Biochemist: The target is a glyoxalase from Alphaproteobacteria.

Target sequence: MLSHVTVATRDFPQARRFYEPVMAALGLRIMYFNDTTPFISWANQAGDRPWFFLTLPQNGSTHEPGNGQMNALLAPDRATVDHVYSVAMENLGRCEGPPGLRLHYHADFYAAYVRDPDGNKLCFVCHEPEA

Starting minibinder: SMFDFFKRNFPAMQAVVEKGPYTGADIIDVFEVLEELYENGEDVELTEEEFEELFEEVKEARNQ

Predicted structure:
Amino acid sequence: MLSHVTVATRDFPQARRFYEPVMAALGLRIMYFNDTTPFISWANQAGDRPWFFLTLPQNGSTHEPGNGQMNALLAPDRATVDHVYSVAMENLGRCEGPPGLRLHYHADFYAAYVRDPDGNKLCFVCHEPEA
Amino acid sequence: SMFDFFKRNFPAMQAVVEKGPYTGADIIDVFEVLEELYENGEDVELTEEEFEELFEEVKEARNQ
């Protein structure tokens, strides 16, 4: 399973504007932050893996998002998918697919797709039936 | 919890990070060491001097 995920940004303050409210909407909390490196991390309430890290590209190279790469983040219900999508759109996110069922996967696949300010693609997905 | 363990160590870690320069990769490597200490049942709070040593060790290891 995943130990952690590291996402690079060219503009740390801009990326924080997107990720802080998005991660909060998913029920994750900031684990460690410093503005010197810079570096910020999130975990669940207990601090368990996987951890999510945001920092500058290693060696100072320009960030280039991988073609076909996407981080899919679990949401506990469809309302959370709707909410985090709205939060992303309000905070420098770019729509790649609004919340809705994707029945070609399975009957309960409810997801939204966005890009963060650096062009990294994200999916917010709930696999549970509607409550 | 692991969160509480990390949080207790963050002030000393932050003081060292501010003296830098260290990279995000250095911080991630230090996170791995802290998690190992937690998993081994070591309820420790490292000093700034211990963090300085640790950050230099992970930085040097990456340059090997």
């Amino acid at each position: 399973m995943l130990s952690h995920v590291t996402v690079a940004t060219r503009d740390f303050p801009q990326a924080r504007r997107f990720y802080e409210p998005v991660m909060a909407a998913l029920g994750l909390r900031i684990m460690y932050f410093n503005d010197t490196t810079p570096f910020i991390s999130w975990a669940n309430q207990a601090g368990d893996r996987p951890w999510f890290f945001l920092t500058l590209p290693q060696n100072g190279s320009t960030h280039e998002p991988g073609n076909g790469q996407m981080n899919a983040l679990l949401a506990p219900d469809r309302a959370t998918v709707d909410h985090v999508y709205s939060v992303a759109m309000e905070n420098l996110g770019r729509c790649e697919g609004p919340p809705g069922l994707r029945l070609h996967y399975h009957a309960d696949f409810y997801a939204a797709y966005v890009r963060d300010p650096d062009g990294n693609k994200l999916c917010f997905v709930c696999h549970e039936p509607e409550a | 919890s692991m969160f509480d363990f990390f949080k207790r160590n963050f002030p000393a870690m932050q003081a060292v990070v501010e003296k830098g320069p260290y990279t995000g990769a250095d911080i991630i490597d230090v996170f791995e060491v802290l998690e190992e200490l937690y998993e081994n049942g070591e309820d420790v709070e490292l000093t700034e001097e211990e963090f300085e040593e640790l950050f230099e060790e992970v930085k040097e290891a990456r340059n090997q």

All structures and binding outcomes here are computed, not measured.

True or false: with methionine 13 to lysine, the binder is no longer predicted to bind as well.

Structural biologist: True, far less well. Met13, in the binder's first helix, rests against target Tyr32, while the lysine mutant cannot be placed reliably. A charge probably suits that aromatic surface poorly. The starting design remains our template.

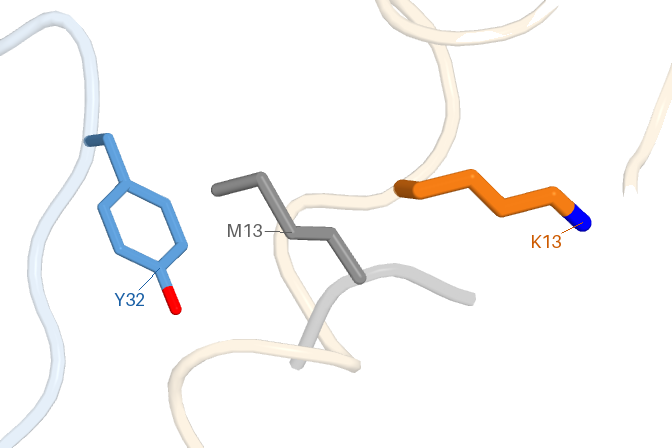
Methionine 13 to lysine, overlaid on the template's pose near target Tyr32, with the old side chain gray, the new orange and target residues blue. Only one of the repeated predictions is pictured each time, with dashes for its possible hydrogen bonds; the text goes by what most predictions agree on, which may be fewer bonds.

Biochemist: Will the target be bound less tightly after lysine 59 to glutamate?

Structural biologist: No, about equally tightly in the prediction. Neither residue makes lasting target contact from this third-helix position, so the template stays.

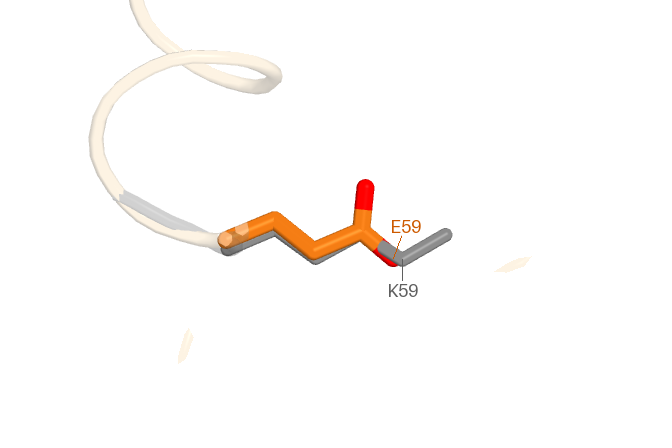
Lysine 59 to glutamate, with no target residue near enough to draw.

Biochemist: After isoleucine 27 to lysine, does predicted binding go down?

Structural biologist: Yes, steeply. Ile27, in the second helix, nestles against target Tyr32, Thr37 and Phe39. Lysine leaves the binding position uncertain, plausibly because burying a charge there is costly.

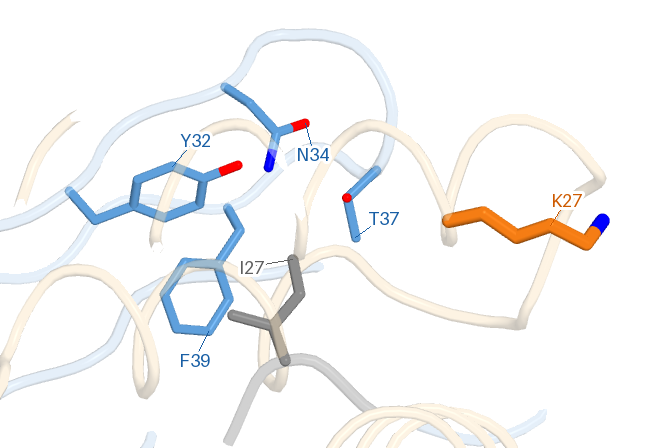
Isoleucine 27 to lysine, overlaid on the template's pose near target Tyr32, Asn34, Thr37 and Phe39.

Biochemist: Is binding lost with phenylalanine 3 to methionine, glutamine 14 to asparagine, glycine 24 to alanine and glutamate 35 to tyrosine together?

Structural biologist: No, a gain is predicted, making this the template. Met3 keeps most of phenylalanine's contacts. Asn14 retains the hydrogen bond to target Tyr32 and adds one to Asn34. Ala24 settles against target Phe39 and Thr55, which glycine only grazed. Tyr35 lies against target Arg49 and Trp51, giving up a salt bridge to the arginine. No single mutation can take the credit.

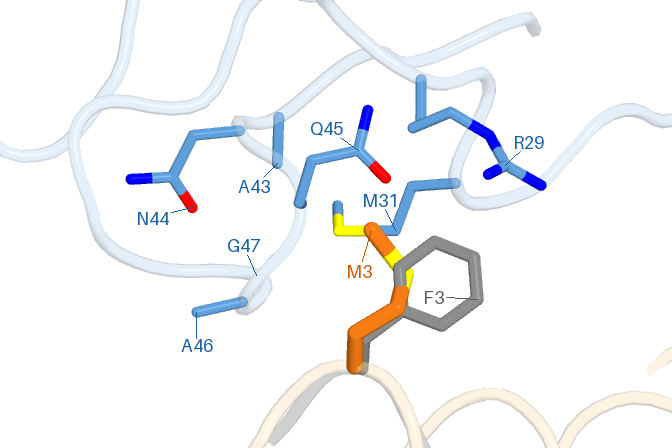
Phenylalanine 3 to methionine, near target Arg29, Met31, Ala46 and Gly47.

Biochemist: Could phenylalanine 31 to methionine give the binder a tighter hold?

Structural biologist: Yes, a tighter predicted hold, so it joins the template. This second-helix residue still meets target Tyr32, Phe39 and Trp51, but loses the target's Met31 and Phe53. Lost contacts don't explain a gain; perhaps a flexible chain fits among the rings more easily.

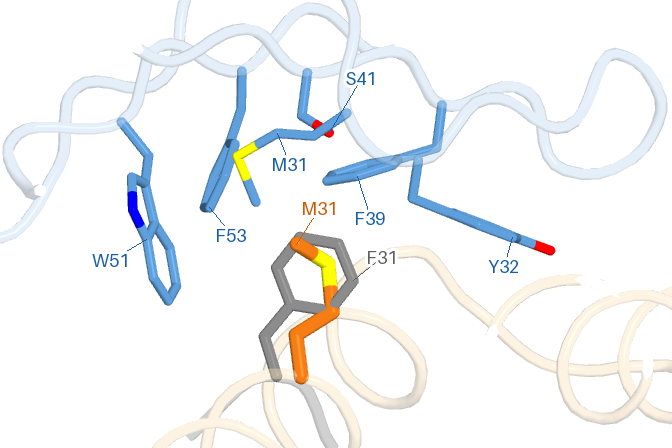
Phenylalanine 31 to methionine, among target Met31, Tyr32, Phe39, Trp51 and Phe53.

Biochemist: True or false: phenylalanine 10 to alanine weakens predicted binding.

Structural biologist: False; it binds better in the model, and we carry it forward. Alanine keeps target Tyr32 and gives up target Met31. Although some hydrogen bonds disappear elsewhere, binder Met3 now reaches target Ile30 and Ala43, and binder Asn14 bonds to the backbone of target Phe33. Removing bulk may let the first helix seat better.

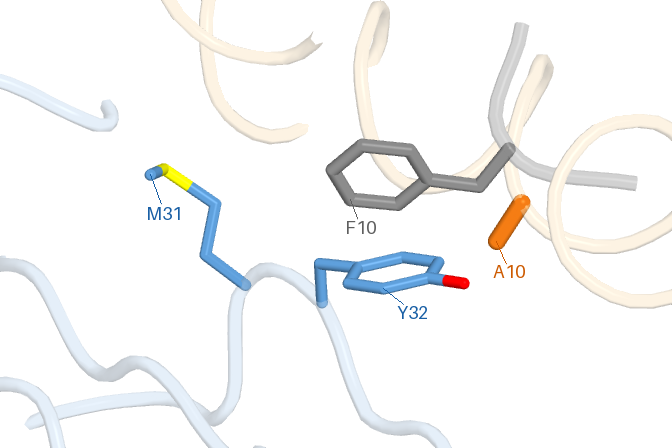
Phenylalanine 10 to alanine, beside target Met31 and Tyr32.

Biochemist: Will the target be held less tightly after tyrosine 35 to glutamate?

Structural biologist: No, about as tightly, by prediction. Glutamate restores the salt bridge to target Arg49 and still touches Trp51. Charge pairing and aromatic packing seem comparable here, and the template keeps tyrosine.

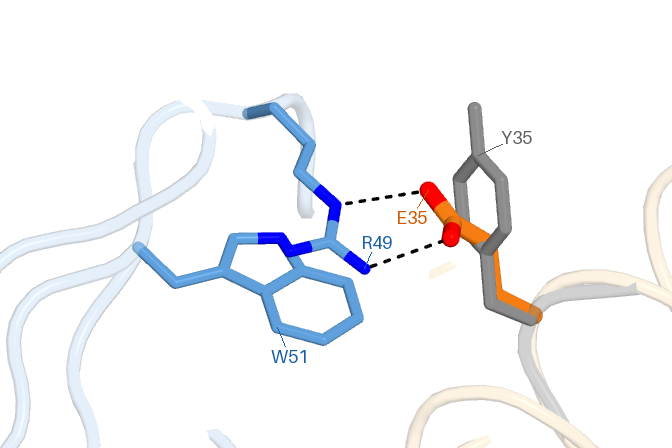
Tyrosine 35 to glutamate, beside target Arg49 and Trp51.

Biochemist: With lysine 7 to tryptophan, alanine 10 to isoleucine, threonine 23 to asparagine and alanine 24 to asparagine, does binding go down?

Structural biologist: Yes, computed binding drops. Trp7 and Ile10 both add contact with target Phe33, loop residue Asn23 stays clear of the target, and Asn24 trades target Thr55 for Phe39. Meanwhile, the binder's N-terminus loses contacts with target Ala46. Added bulk may displace the first helix, though no mutation is isolated.

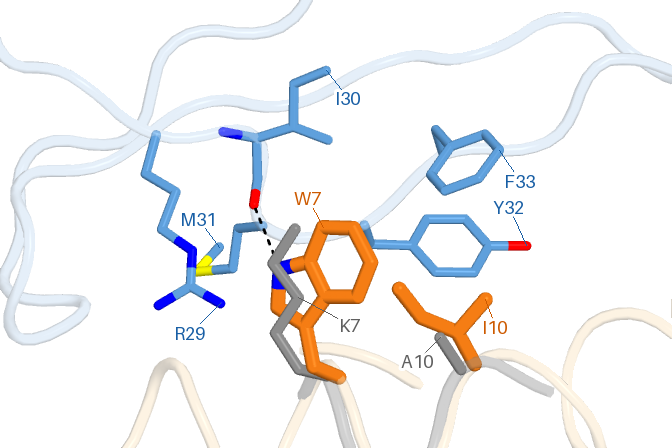
Lysine 7 to tryptophan and alanine 10 to isoleucine, near target Arg29 through Phe33.

Biochemist: Is binding lost with methionine 3 to alanine?

Structural biologist: Yes, predicted binding declines. Met3 spreads across target Arg29, Ile30, Met31, Ala43, Ala46 and Gly47. Alanine keeps only the Arg29 contact and the backbone hydrogen bond to Ala46. A new salt bridge from binder Asp4 to target Arg29 apparently cannot replace that nonpolar coverage.

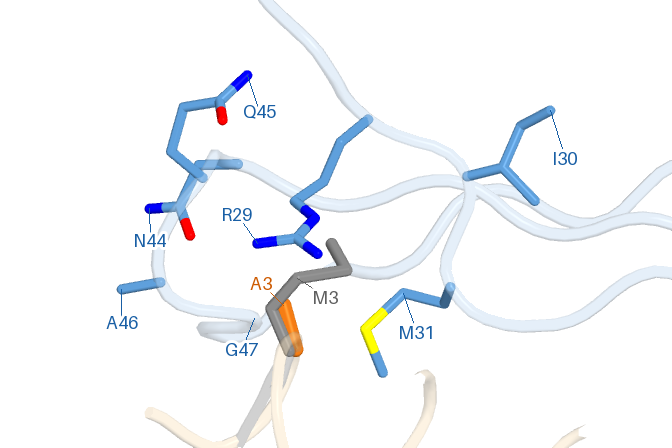
Methionine 3 to alanine, near target Arg29, Ile30, Met31, Ala46 and Gly47.

Biochemist: Could glutamate 18 to serine tighten the hold?

Structural biologist: No, the modelled hold stays similar. Both residues merely brush target Asn34 and Thr36 from the first helix. The template is unchanged.

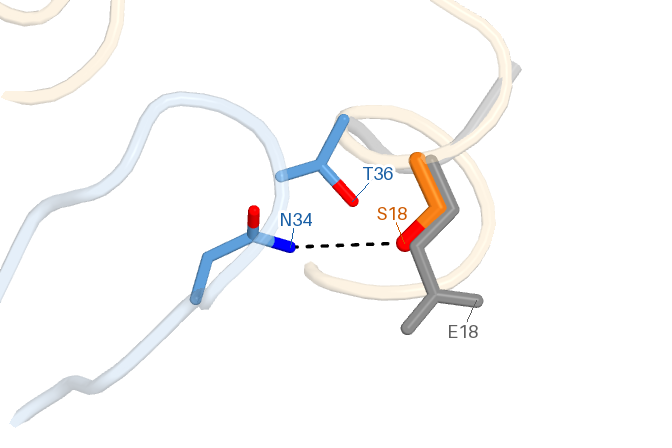
Glutamate 18 to serine, near target Asn34 and Thr36.

Biochemist: True or false: combining lysine 7 to methionine, valine 17 to isoleucine, glutamate 18 to proline and isoleucine 28 to glycine weakens binding.

Structural biologist: True, and the predicted loss is large. Ile17 adds target Thr36, but Met7 loses the hydrogen bond to target Ile30's backbone, Pro18 makes no lasting contact, and Gly28 abandons target Phe39 and Phe53. Proline and glycine also tend to destabilize helices, so several causes are plausible.

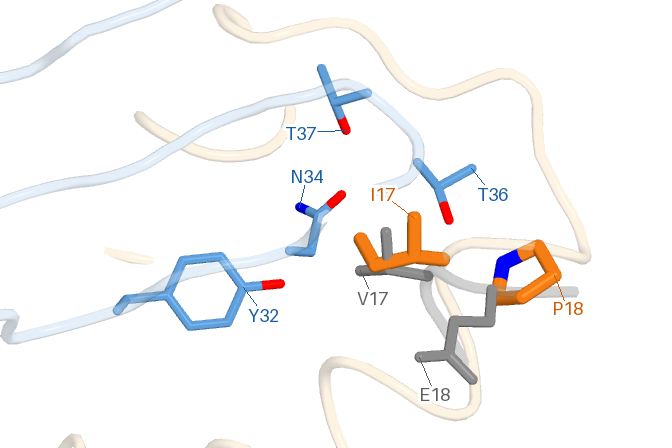
Valine 17 to isoleucine and glutamate 18 to proline, near target Tyr32, Asn34, Thr36 and Thr37.

Biochemist: Will binding be less tight after glutamate 18 to alanine?

Structural biologist: No, it is expected to be about equal. Alanine only skims target Thr36. Binder Val17 gains contact with that threonine, while binder Asn14 loses its bond to target Asn34 and binder Ile27 leaves target Thr37. The template keeps glutamate.

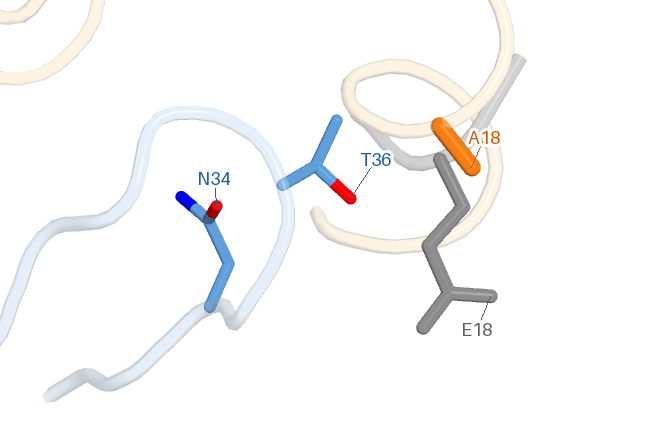
Glutamate 18 to alanine, near target Asn34 and Thr36.

Biochemist: After methionine 13 to leucine, glutamate 18 to phenylalanine, methionine 31 to leucine and tyrosine 35 to methionine, does binding fall?

Structural biologist: Yes, sharply in the prediction. Leu13 keeps target Tyr32 and Phe18 hardly reaches the target, but Leu31 loses target Trp51 and Met35 loses target Arg49. The binder's N-terminus also sheds contacts with target Ala46. These losses could all contribute, but cannot be separated.

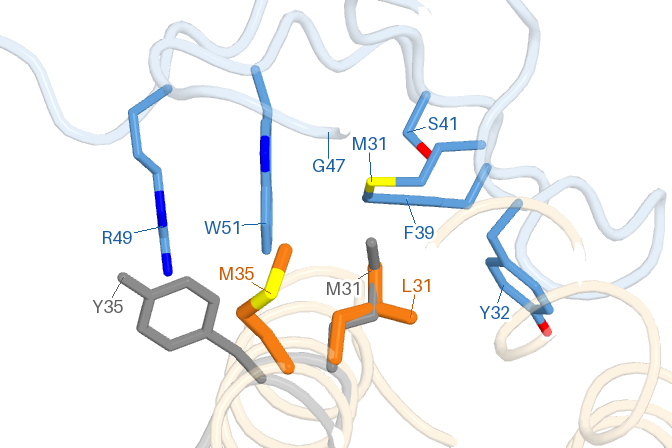
Methionine 31 to leucine and tyrosine 35 to methionine, near target Tyr32, Phe39, Arg49 and Trp51.

Biochemist: Is binding lost with aspartate 4 to tryptophan, lysine 7 to aspartate, valine 17 to threonine and glutamate 32 to asparagine?

Structural biologist: Yes, it weakens in the model. Trp4 finds no steady partner. Asp7 replaces a like-charge pairing with a salt bridge to target Arg29, but loses the bond to Ile30's backbone. Thr17 hydrogen-bonds to target Tyr32 and Asn34. Asn32 reduces the salt bridge with target Arg49 to a hydrogen bond. The new polar contacts seem not to cover the losses.

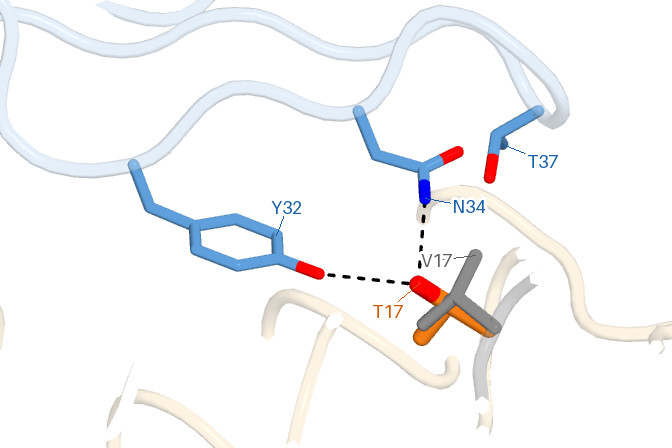
Valine 17 to threonine, near target Tyr32, Asn34 and Thr37.

Biochemist: Could glutamate 32 to phenylalanine give a tighter hold?

Structural biologist: No, a looser one is predicted. From the second helix, the ring reaches target His4 and Trp51 but forfeits the salt bridge to Arg49. Both mutants that remove this charge fare worse, suggesting it matters.

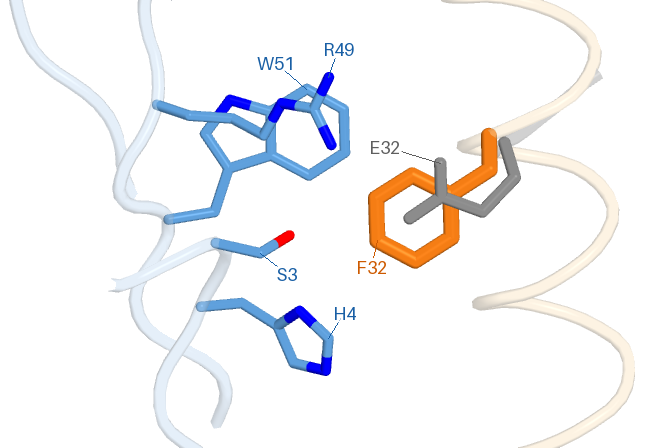
Glutamate 32 to phenylalanine, near target Ser3, His4, Arg49 and Trp51.

Biochemist: True or false: with asparagine 14 to lysine, the binder no longer matches the template.

Structural biologist: True, its predicted binding is weaker. Asn14 hydrogen-bonds to target Tyr32, Asn34 and the Phe33 backbone; lysine only leans on Asn34. The binder's Ala10 and Met31 also lose target Tyr32. A short amide, able to both donate and accept hydrogen bonds, probably fits better.

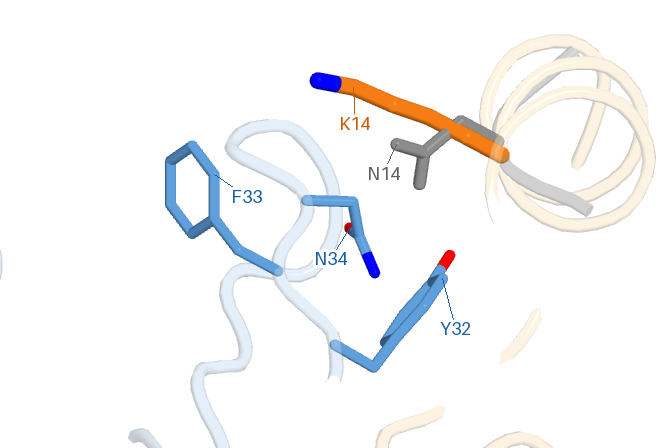
Asparagine 14 to lysine, beside target Tyr32, Phe33 and Asn34.

Biochemist: Which design is best overall?

Structural biologist: The template carrying Met3, Ala10, Asn14, Ala24, Met31 and Tyr35. It is predicted to bind far better than the start, with a confidently modelled interface.

Final sequence: SMMDFFKRNAPAMNAVVEKGPYTAADIIDVMEVLYELYENGEDVELTEEEFEELFEEVKEARNQ

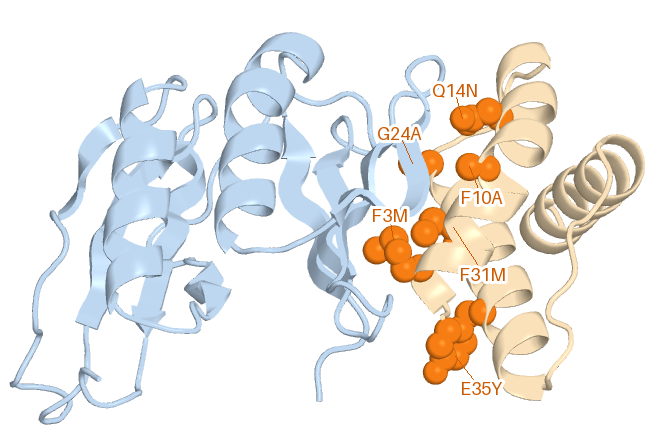
The final complex, with the target pale blue, the binder pale orange and side chains differing from the start as orange spheres.

Biochemist: What does this target want from a binder?

Structural biologist: The predictions favor nonpolar side chains from two helices covering target Tyr32, Phe39, Trp51 and Phe53: the binder's Phe6, Met13, Ile27, Ile28 and Met31. Bigger is not always better, since methionine at binder position 31 and alanine at 10 each beat phenylalanine. Position 3, however, needs enough length to reach from the target's Arg29 strand to its Ala46 loop.

Among polar contacts, they favor binder Asn14 bonding to target Tyr32 through Asn34, and binder Glu32 pairing with target Arg49. Binder position 35 accepts tyrosine or glutamate, 18 tolerates serine or alanine, and 59 tolerates charge reversal. Avoid lysine at 13, 14 or 27, shrinking Met3 to alanine, and removing the charge at 32.